The target was a LysR family transcriptional regulator from Gammaproteobacteria, possibly a single domain of the full protein. The site was a mostly helical surface mixing hydrophobic and charged side chains, and the binder was a nanobody of 115 residues.

Target sequence: MDIHTLSVFIEVARSGSFSRAAENLYLTQPAVSKRIAALESELSAPLFNRIGRNISLTEAGEILLPKALQMIADADEMQRAVTVSQTISAASC

Starting nanobody sequence: QVQLQESGGGLVQAGGSLRLSCAVSGISVRDSLLYWYRQAPGKQRELVAIILASGSTYYADSAKGRFTISRDNTKNTVYLQMDNLKPEDTAVYYCNAYIDFRHYWGQGTQVTVSS

Backbone model:
């Protein structure tokens, strides 16, 4: 499980469509589906219901979504914190 | 240029209500995953509420039954209605958007709940 795979999960959840997520991520739909299937296998739970044409989160998907958003935000913050520290150190001191 | 601008924060007594607004430009609220998180001094940030492009909403346990996330696609604005506020709700509240593999967040608005 990595940050890129979680970002793919969030995009499918956001758009409600594997095809639209693939377009927005500049990936093929099979590549998106493969990453989601790998994540589901790793977690041993389905993350989406595919009832008719609608895509919705399973209970496991509902648990994962806020945690995935937090993890990606934490990664971005860690990167910004290091970048700001380096810039402040070089400029101020 | 994507910009998120929070407003509506302030000082409120415990048991009171506030409505936060997040004016969004540069991206469509209709197409975005929008969420609010908050961070109190010395604490980790906490995700409070999420609204998906479909309109589906999700809340942290600390917010369920008290907070409501909503959006107005015509004004390109996201809201957080906060009712029955408690001193532990005191934090800076940030509006956030996710679209195109990117996270966007605003500068935050302070909410202070006095006992």
């Amino acid at each position: 499980m990595d940050i890129h795979t979680l970002s793919v999960f969030i995009e499918v959840a956001r758009s409600g469509s594997f095809s639209r997520a693939a377009e927005n991520l500049y990936l093929t739909q099979p590549a998106v589906s493969k990453r989601i299937a790998a994540l589901e296998s790793e977690l041993s739970a389905p993350l989406f219901n595919r009832i008719g044409r609608n895509i919705s989160l399973t209970e496991a998907g509902e648990i994962l979504l806020p945690k995935a958003l937090q993890m990606i935000a934490d990664a971005d913050e860690m990167q910004r914190a290091v970048t700001v520290s380096q810039t402040i150190s070089a400029a101020s001191c | 240029q994507v910009q998120l601008q929070e407003s509506g924060g302030g000082l409120v007594q415990a048991g009171g209500s506030l409505r936060l607004s997040c004016a969004v430009s540069g991206i469509s609220v209709r197409d975005s995953l929008l969420y609010w998180y908050r961070q109190a001094p010395g604490k980790q940030r906490e995700l409070v509420a999420i609204i998906l492009a479909s309109g589906s909403t999700y809340y942290a346990d600390s917010a369920k039954g008290r907070f409501t996330i909503s959006r107005d696609n015509t004004k390109n604005t996201v809201y957080l209605q906060m009712d029955n506020l408690k001193p532990e709700d005191t934090a800076v509240y940030y509006c956030n958007a996710y679209i195109d593999f990117r996270h966007y967040w605003g500068q935050g608005t302070q909410v202070t709940v006095s006992s």

All structures and binding effects here came from computation, not measurement. Numbering runs sequentially along each chain, without an antibody scheme. Substitutions were always in the binder, and each candidate was built on and compared with the reference, the best design up to that point.

The first candidate combined I to L at position 50, Y to R at position 98 and D to G at position 100, and was predicted to strengthen binding greatly. In CDR3, Y98 had rested against the target's I10, whereas R98 hydrogen-bonded to its S7. D100 had made no lasting contact, but the G100 backbone hydrogen-bonded to the target's E11, perhaps helped by removing a negative charge near that glutamate. In CDR2, L50 kept the target's L65 and P66 but left L69. No substitution could be credited alone, and all three entered the new reference.

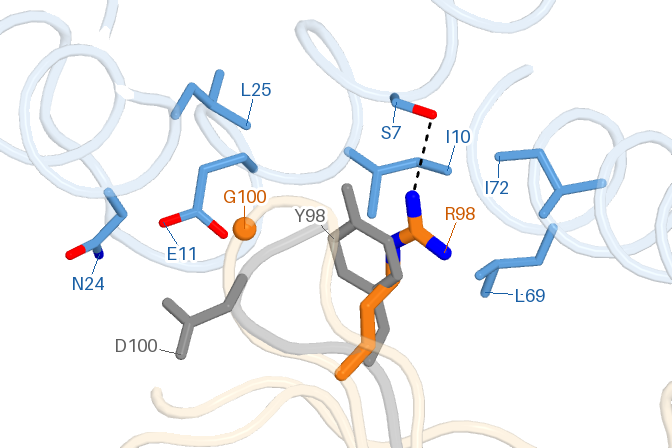
Y to R at position 98 and D to G at position 100 near the target's S7, I10 and E11, with old side chains gray, new ones orange and target residues blue. Only one of the repeated predictions is pictured each time, with dashes for its possible hydrogen bonds; the discussion ignores those that don't recur across predictions.

With R to K at position 98, predicted affinity worsened. Lysine lay against the target's I10 but lost the hydrogen bond to S7, which arginine's longer, branched tip may have made more readily. R98 stayed.

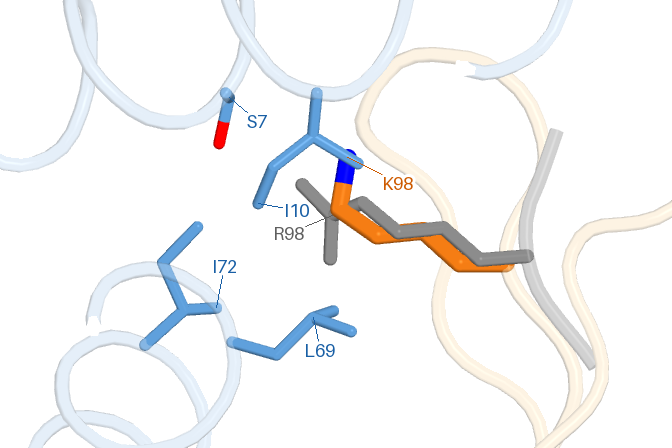
R to K at position 98, beside the target's S7 and I10.

A candidate carrying A to S at position 53, R to F at position 98 and G to S at position 100 was predicted to bind far more weakly than the reference. It could not be placed reliably on the target. Phenylalanine could not have supplied R98's hydrogen bond to the target's S7, but the cause remained unresolved.

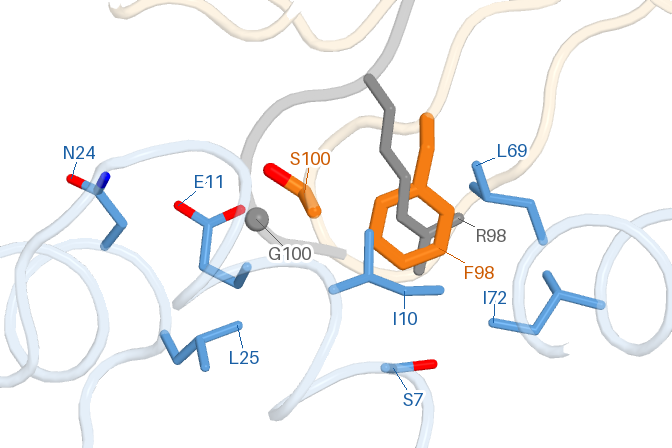
R to F at position 98 and G to S at position 100, with the target's S7, I10 and E11.

According to the prediction, L to F at position 33 and G to D at position 100 made the binder far worse at holding the target. Its placement was again uncertain. L33, in CDR1, had fitted against the target's R14 and L69, where a ring may have been too bulky, and aspartate returned a negative charge to the position facing the target's E11.

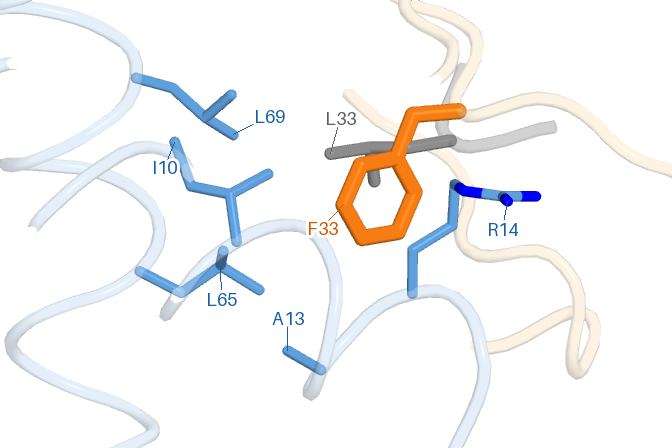
L to F at position 33, near the target's R14 and L69.

With L to Y at position 50, L to F at position 52 and Y to E at position 58, the modelled binder engaged the target far less well, and no dependable arrangement emerged. All three original side chains had touched the target's L65. Two new rings could have crowded that patch, while E58 could have been repelled by the target's E62.

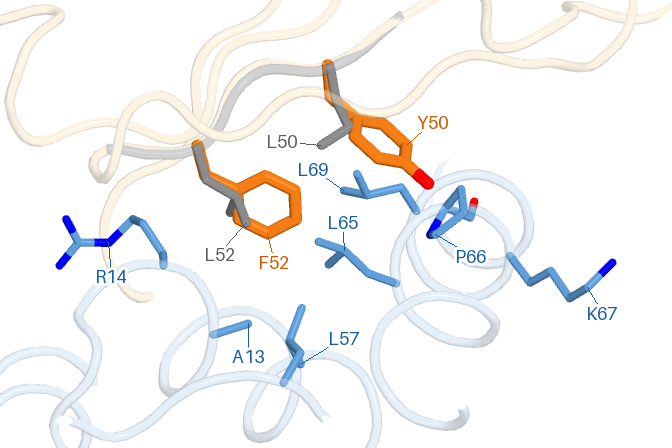
L to Y at position 50 and L to F at position 52, laid onto the earlier design's pose near the target's L65 and P66.

Next came G to S at position 100 and F to V at position 101, and predicted binding dropped sharply. S100 preserved the backbone hydrogen bond to the target's E11 and added a bond to the backbone of its N24. However, F101 had spread across the target's H4, S7 and L25, whereas valine only grazed L25. Losing that broad aromatic surface was the likelier cause.

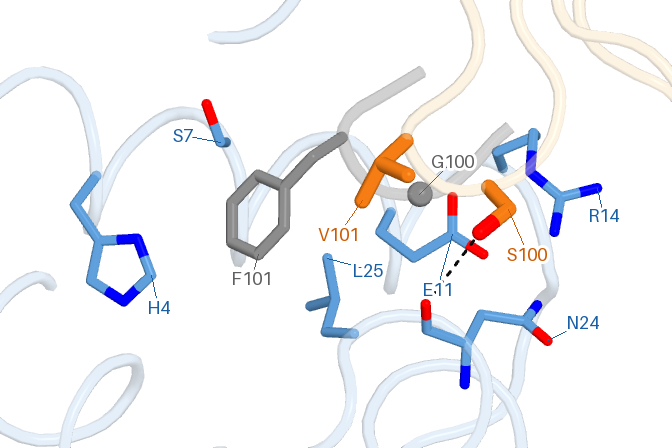
G to S at position 100 and F to V at position 101, with the target's H4, S7, E11, N24 and L25.

In the computational screen, Y to I at position 58 left binding about unchanged. Tyrosine had touched the target's E62 and L65, and isoleucine touched E62 and P66, suggesting that the ring was dispensable. The reference was retained.

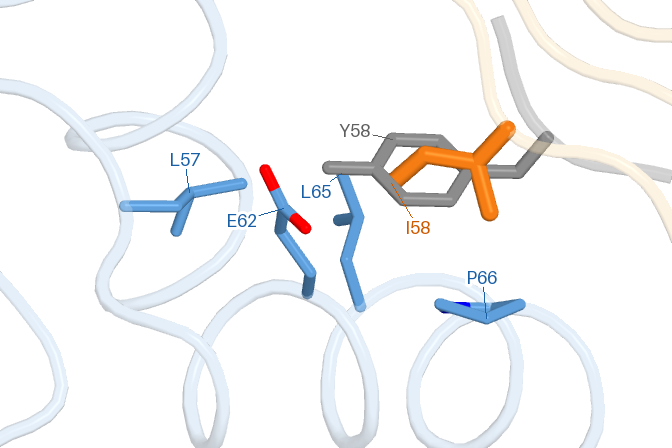
Y to I at position 58, near the target's E62, L65 and P66.

When A to T at position 53 accompanied Y to I at position 58, predicted affinity improved. Alanine had scarcely reached the target's R14, but threonine nestled against it and hydrogen-bonded to its backbone. I58 still met the target's E62, although the binder's L52 lost the target's L65. Since I58 alone had been neutral, threonine probably supplied the gain. Both substitutions were carried forward.

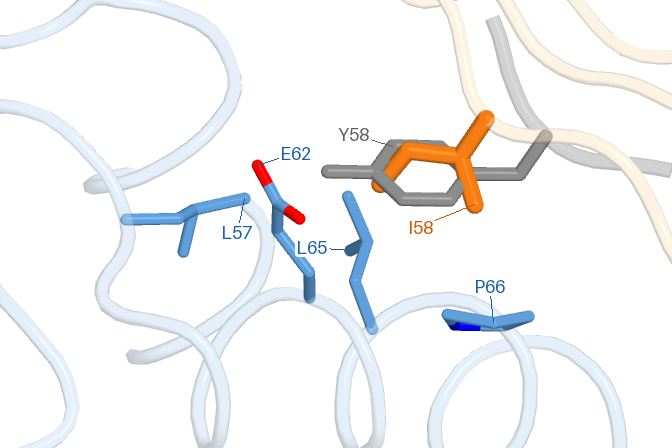
Y to I at position 58, with the target's L57, E62, L65 and P66.

The candidate with Y to N at position 35 was predicted to bind more strongly and became the reference. Tyrosine had pressed against the target's L69, which asparagine only brushed, and the binder's R45 lost a salt bridge to the target's E77. Meanwhile, the binder's L52 gained the target's A13 and L65, and I58 gained its P66. Removing a bulky ring may have let CDR2 settle closer.

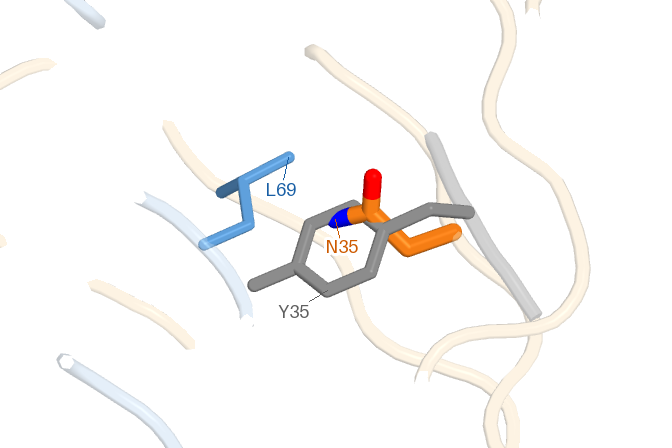
Y to N at position 35, beside the target's L69.

By the prediction, S to K at position 32, L to F at position 50 and R to K at position 98 made the binder far worse at holding the target. K32, like serine, hardly touched the target's R14, but brought a like charge near it. F50 extended from the target's L65 to P66 and L69, while the binder's L33 lost L69. K98 again lacked the hydrogen bond to the target's S7. The phenylalanine's wider contact evidently did not compensate.

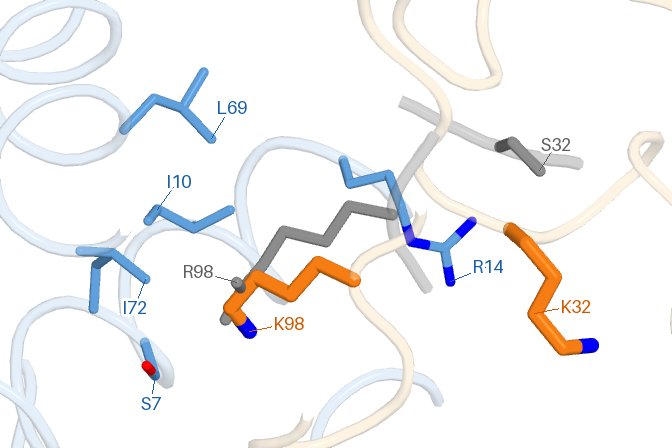
S to K at position 32 and R to K at position 98, with the target's S7, I10 and R14.

With L to K at position 50 and L to V at position 52, predicted engagement was far poorer, and the complex could not be modelled with confidence. Both leucines had covered the target's L65. Placing a charge against that hydrophobic side chain was a plausible cost.

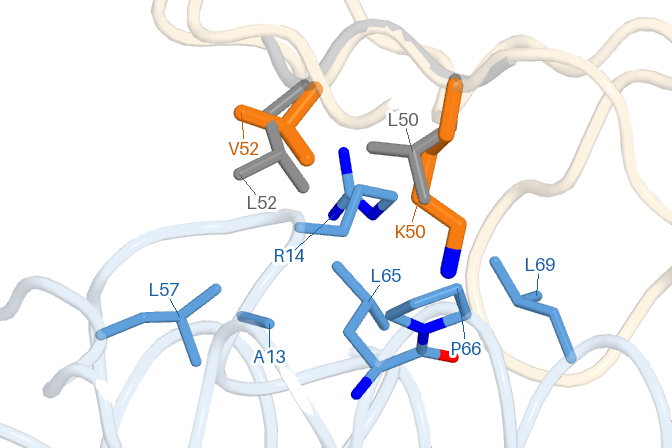
L to K at position 50 and L to V at position 52, laid onto the earlier design's pose near the target's A13 and L65.

After S to E at position 32 and H to T at position 103, modelled binding fell steeply. E32 formed a salt bridge with the target's R14, but the binder's T53 no longer lay against that arginine. H103 had leaned on and hydrogen-bonded to the target's D76, which the shorter threonine hardly reached. These losses may have outweighed the salt bridge.

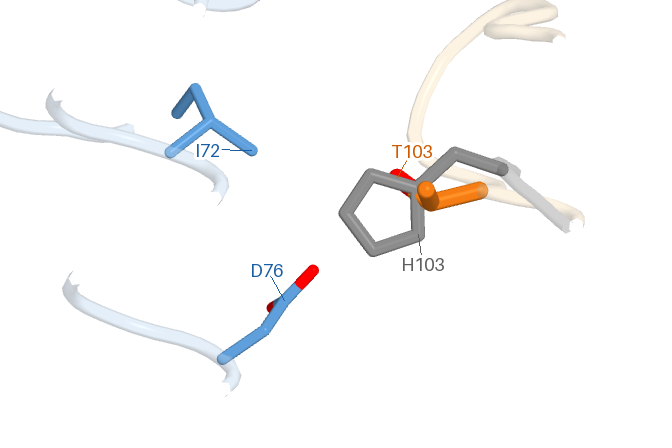
H to T at position 103, near the target's I72 and D76.

In the screen, L to A at position 52 with I to F at position 99 was predicted to weaken binding. F99 kept isoleucine's contact with the target's R14 and added its N24. Alanine, however, gave up leucine's hold on the target's A13 and L65, probably because it was too short.

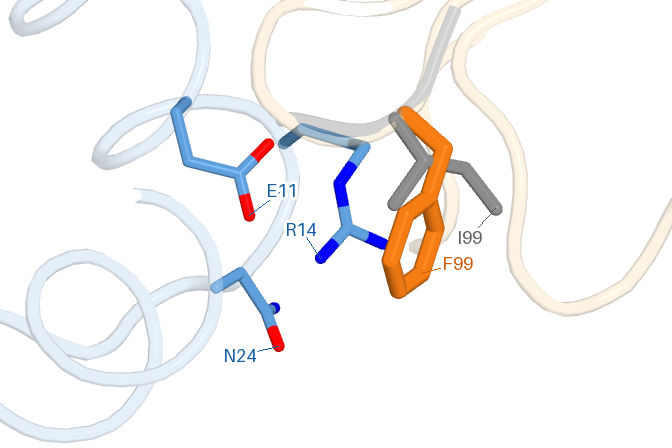
I to F at position 99, with the target's E11, R14 and N24.

With S to V at position 32, L to V at position 52 and H to Q at position 103, predicted affinity was roughly maintained. V32 remained peripheral. V52 traded the target's A13 and L65 for its R14, while the binder's I58 picked up L65. Q103 preserved the hydrogen bond to the target's D76, suggesting that a polar side chain with enough reach could replace histidine. The reference stood.

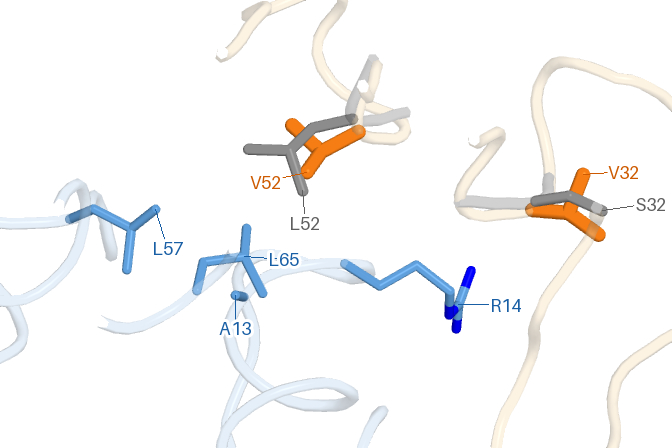
S to V at position 32 and L to V at position 52, near the target's A13, R14 and L65.

The candidate with T to I at position 53 was predicted to bind more weakly than the reference. Isoleucine touched the target's R14 and S15 but had no hydroxyl to bond with the R14 backbone. This supported the inference that threonine offered more than bulk.

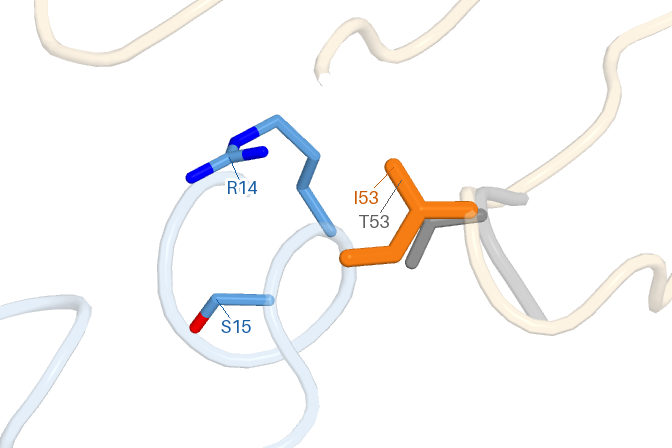
T to I at position 53, beside the target's R14 and S15.

According to the prediction, L to Y at position 52 with R to K at position 98 left the binder far worse at holding the target. Y52 kept the target's L65 and exchanged A13 for L57. K98 did hydrogen-bond to the target's S7 this time and reached its L69 and I72, but the binder's I99 lost the target's R14, and H103 lost its bond to the target's D76. Keeping the S7 bond was therefore not enough.

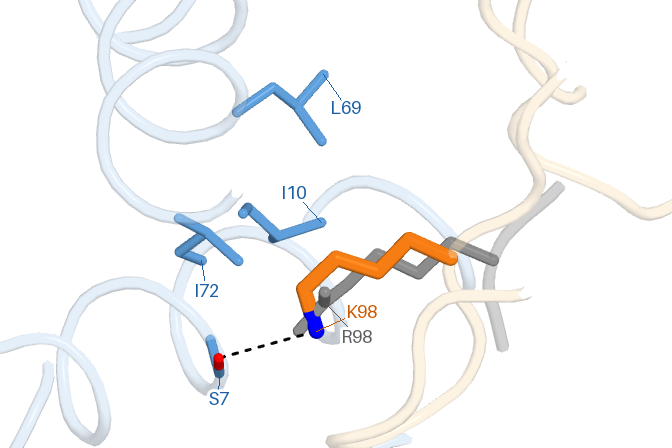
R to K at position 98, with the target's S7, I10, L69 and I72.

With I to R at position 99, the modelled binder engaged the target about as well as the reference. Arginine lay against the target's R14 as isoleucine had, despite the like charges. The contacts did not explain this tolerance, and I99 was kept.

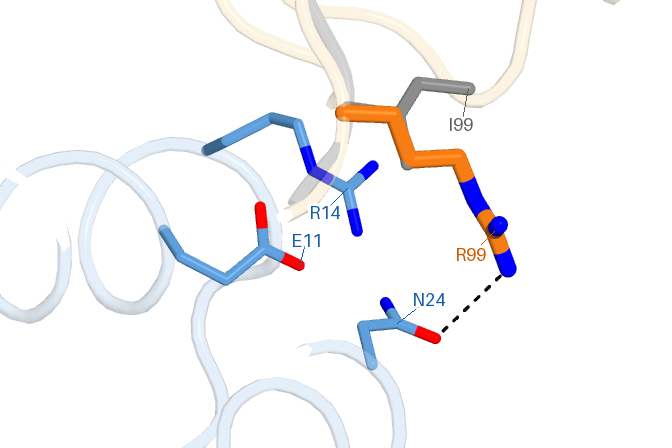
I to R at position 99, near the target's E11, R14 and N24.

The best design overall was thus the ninth candidate, carrying N35, L50, T53, I58, R98 and G100. It had a confidently modelled interface and was predicted to bind far better than the starting nanobody.

Final sequence: QVQLQESGGGLVQAGGSLRLSCAVSGISVRDSLLNWYRQAPGKQRELVALILTSGSTIYADSAKGRFTISRDNTKNTVYLQMDNLKPEDTAVYYCNARIGFRHYWGQGTQVTVSS

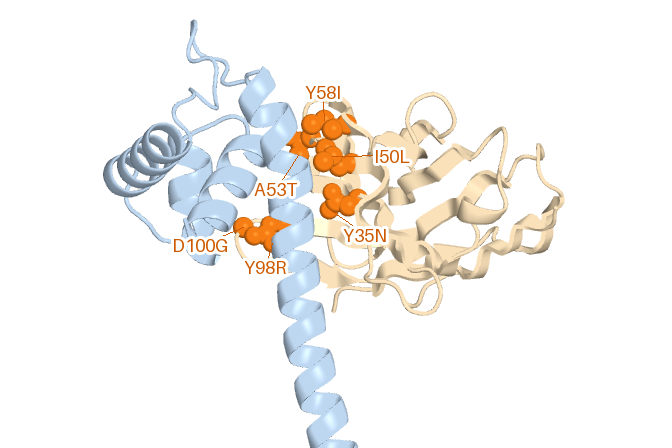
The final complex, with the target pale blue, the binder pale orange and side chains that differ from the start as orange spheres.

The predictions favored aliphatic side chains at binder positions 33, 50 and 52 against the target's A13, L65 and L69, with room left by asparagine at position 35 and either isoleucine or tyrosine at 58. They favored threonine at 53 for the target's R14 backbone, arginine at 98 for its S7, glycine at 100 for its E11, phenylalanine at 101 across its H4, S7 and L25, and histidine or glutamine at 103 for its D76. Framework residues Y37, R45, L47 and W105 also met the target, around P66 to A73, but were never varied.

The clearest substitutions to avoid were lysine at 98 and isoleucine at 53. On evidence from combined substitutions only, the predictions also disfavored rings at 33, 50 and 52, charges at 32 and 50, acidic residues at 58 and 100, alanine at 52, and short side chains at 101 and 103.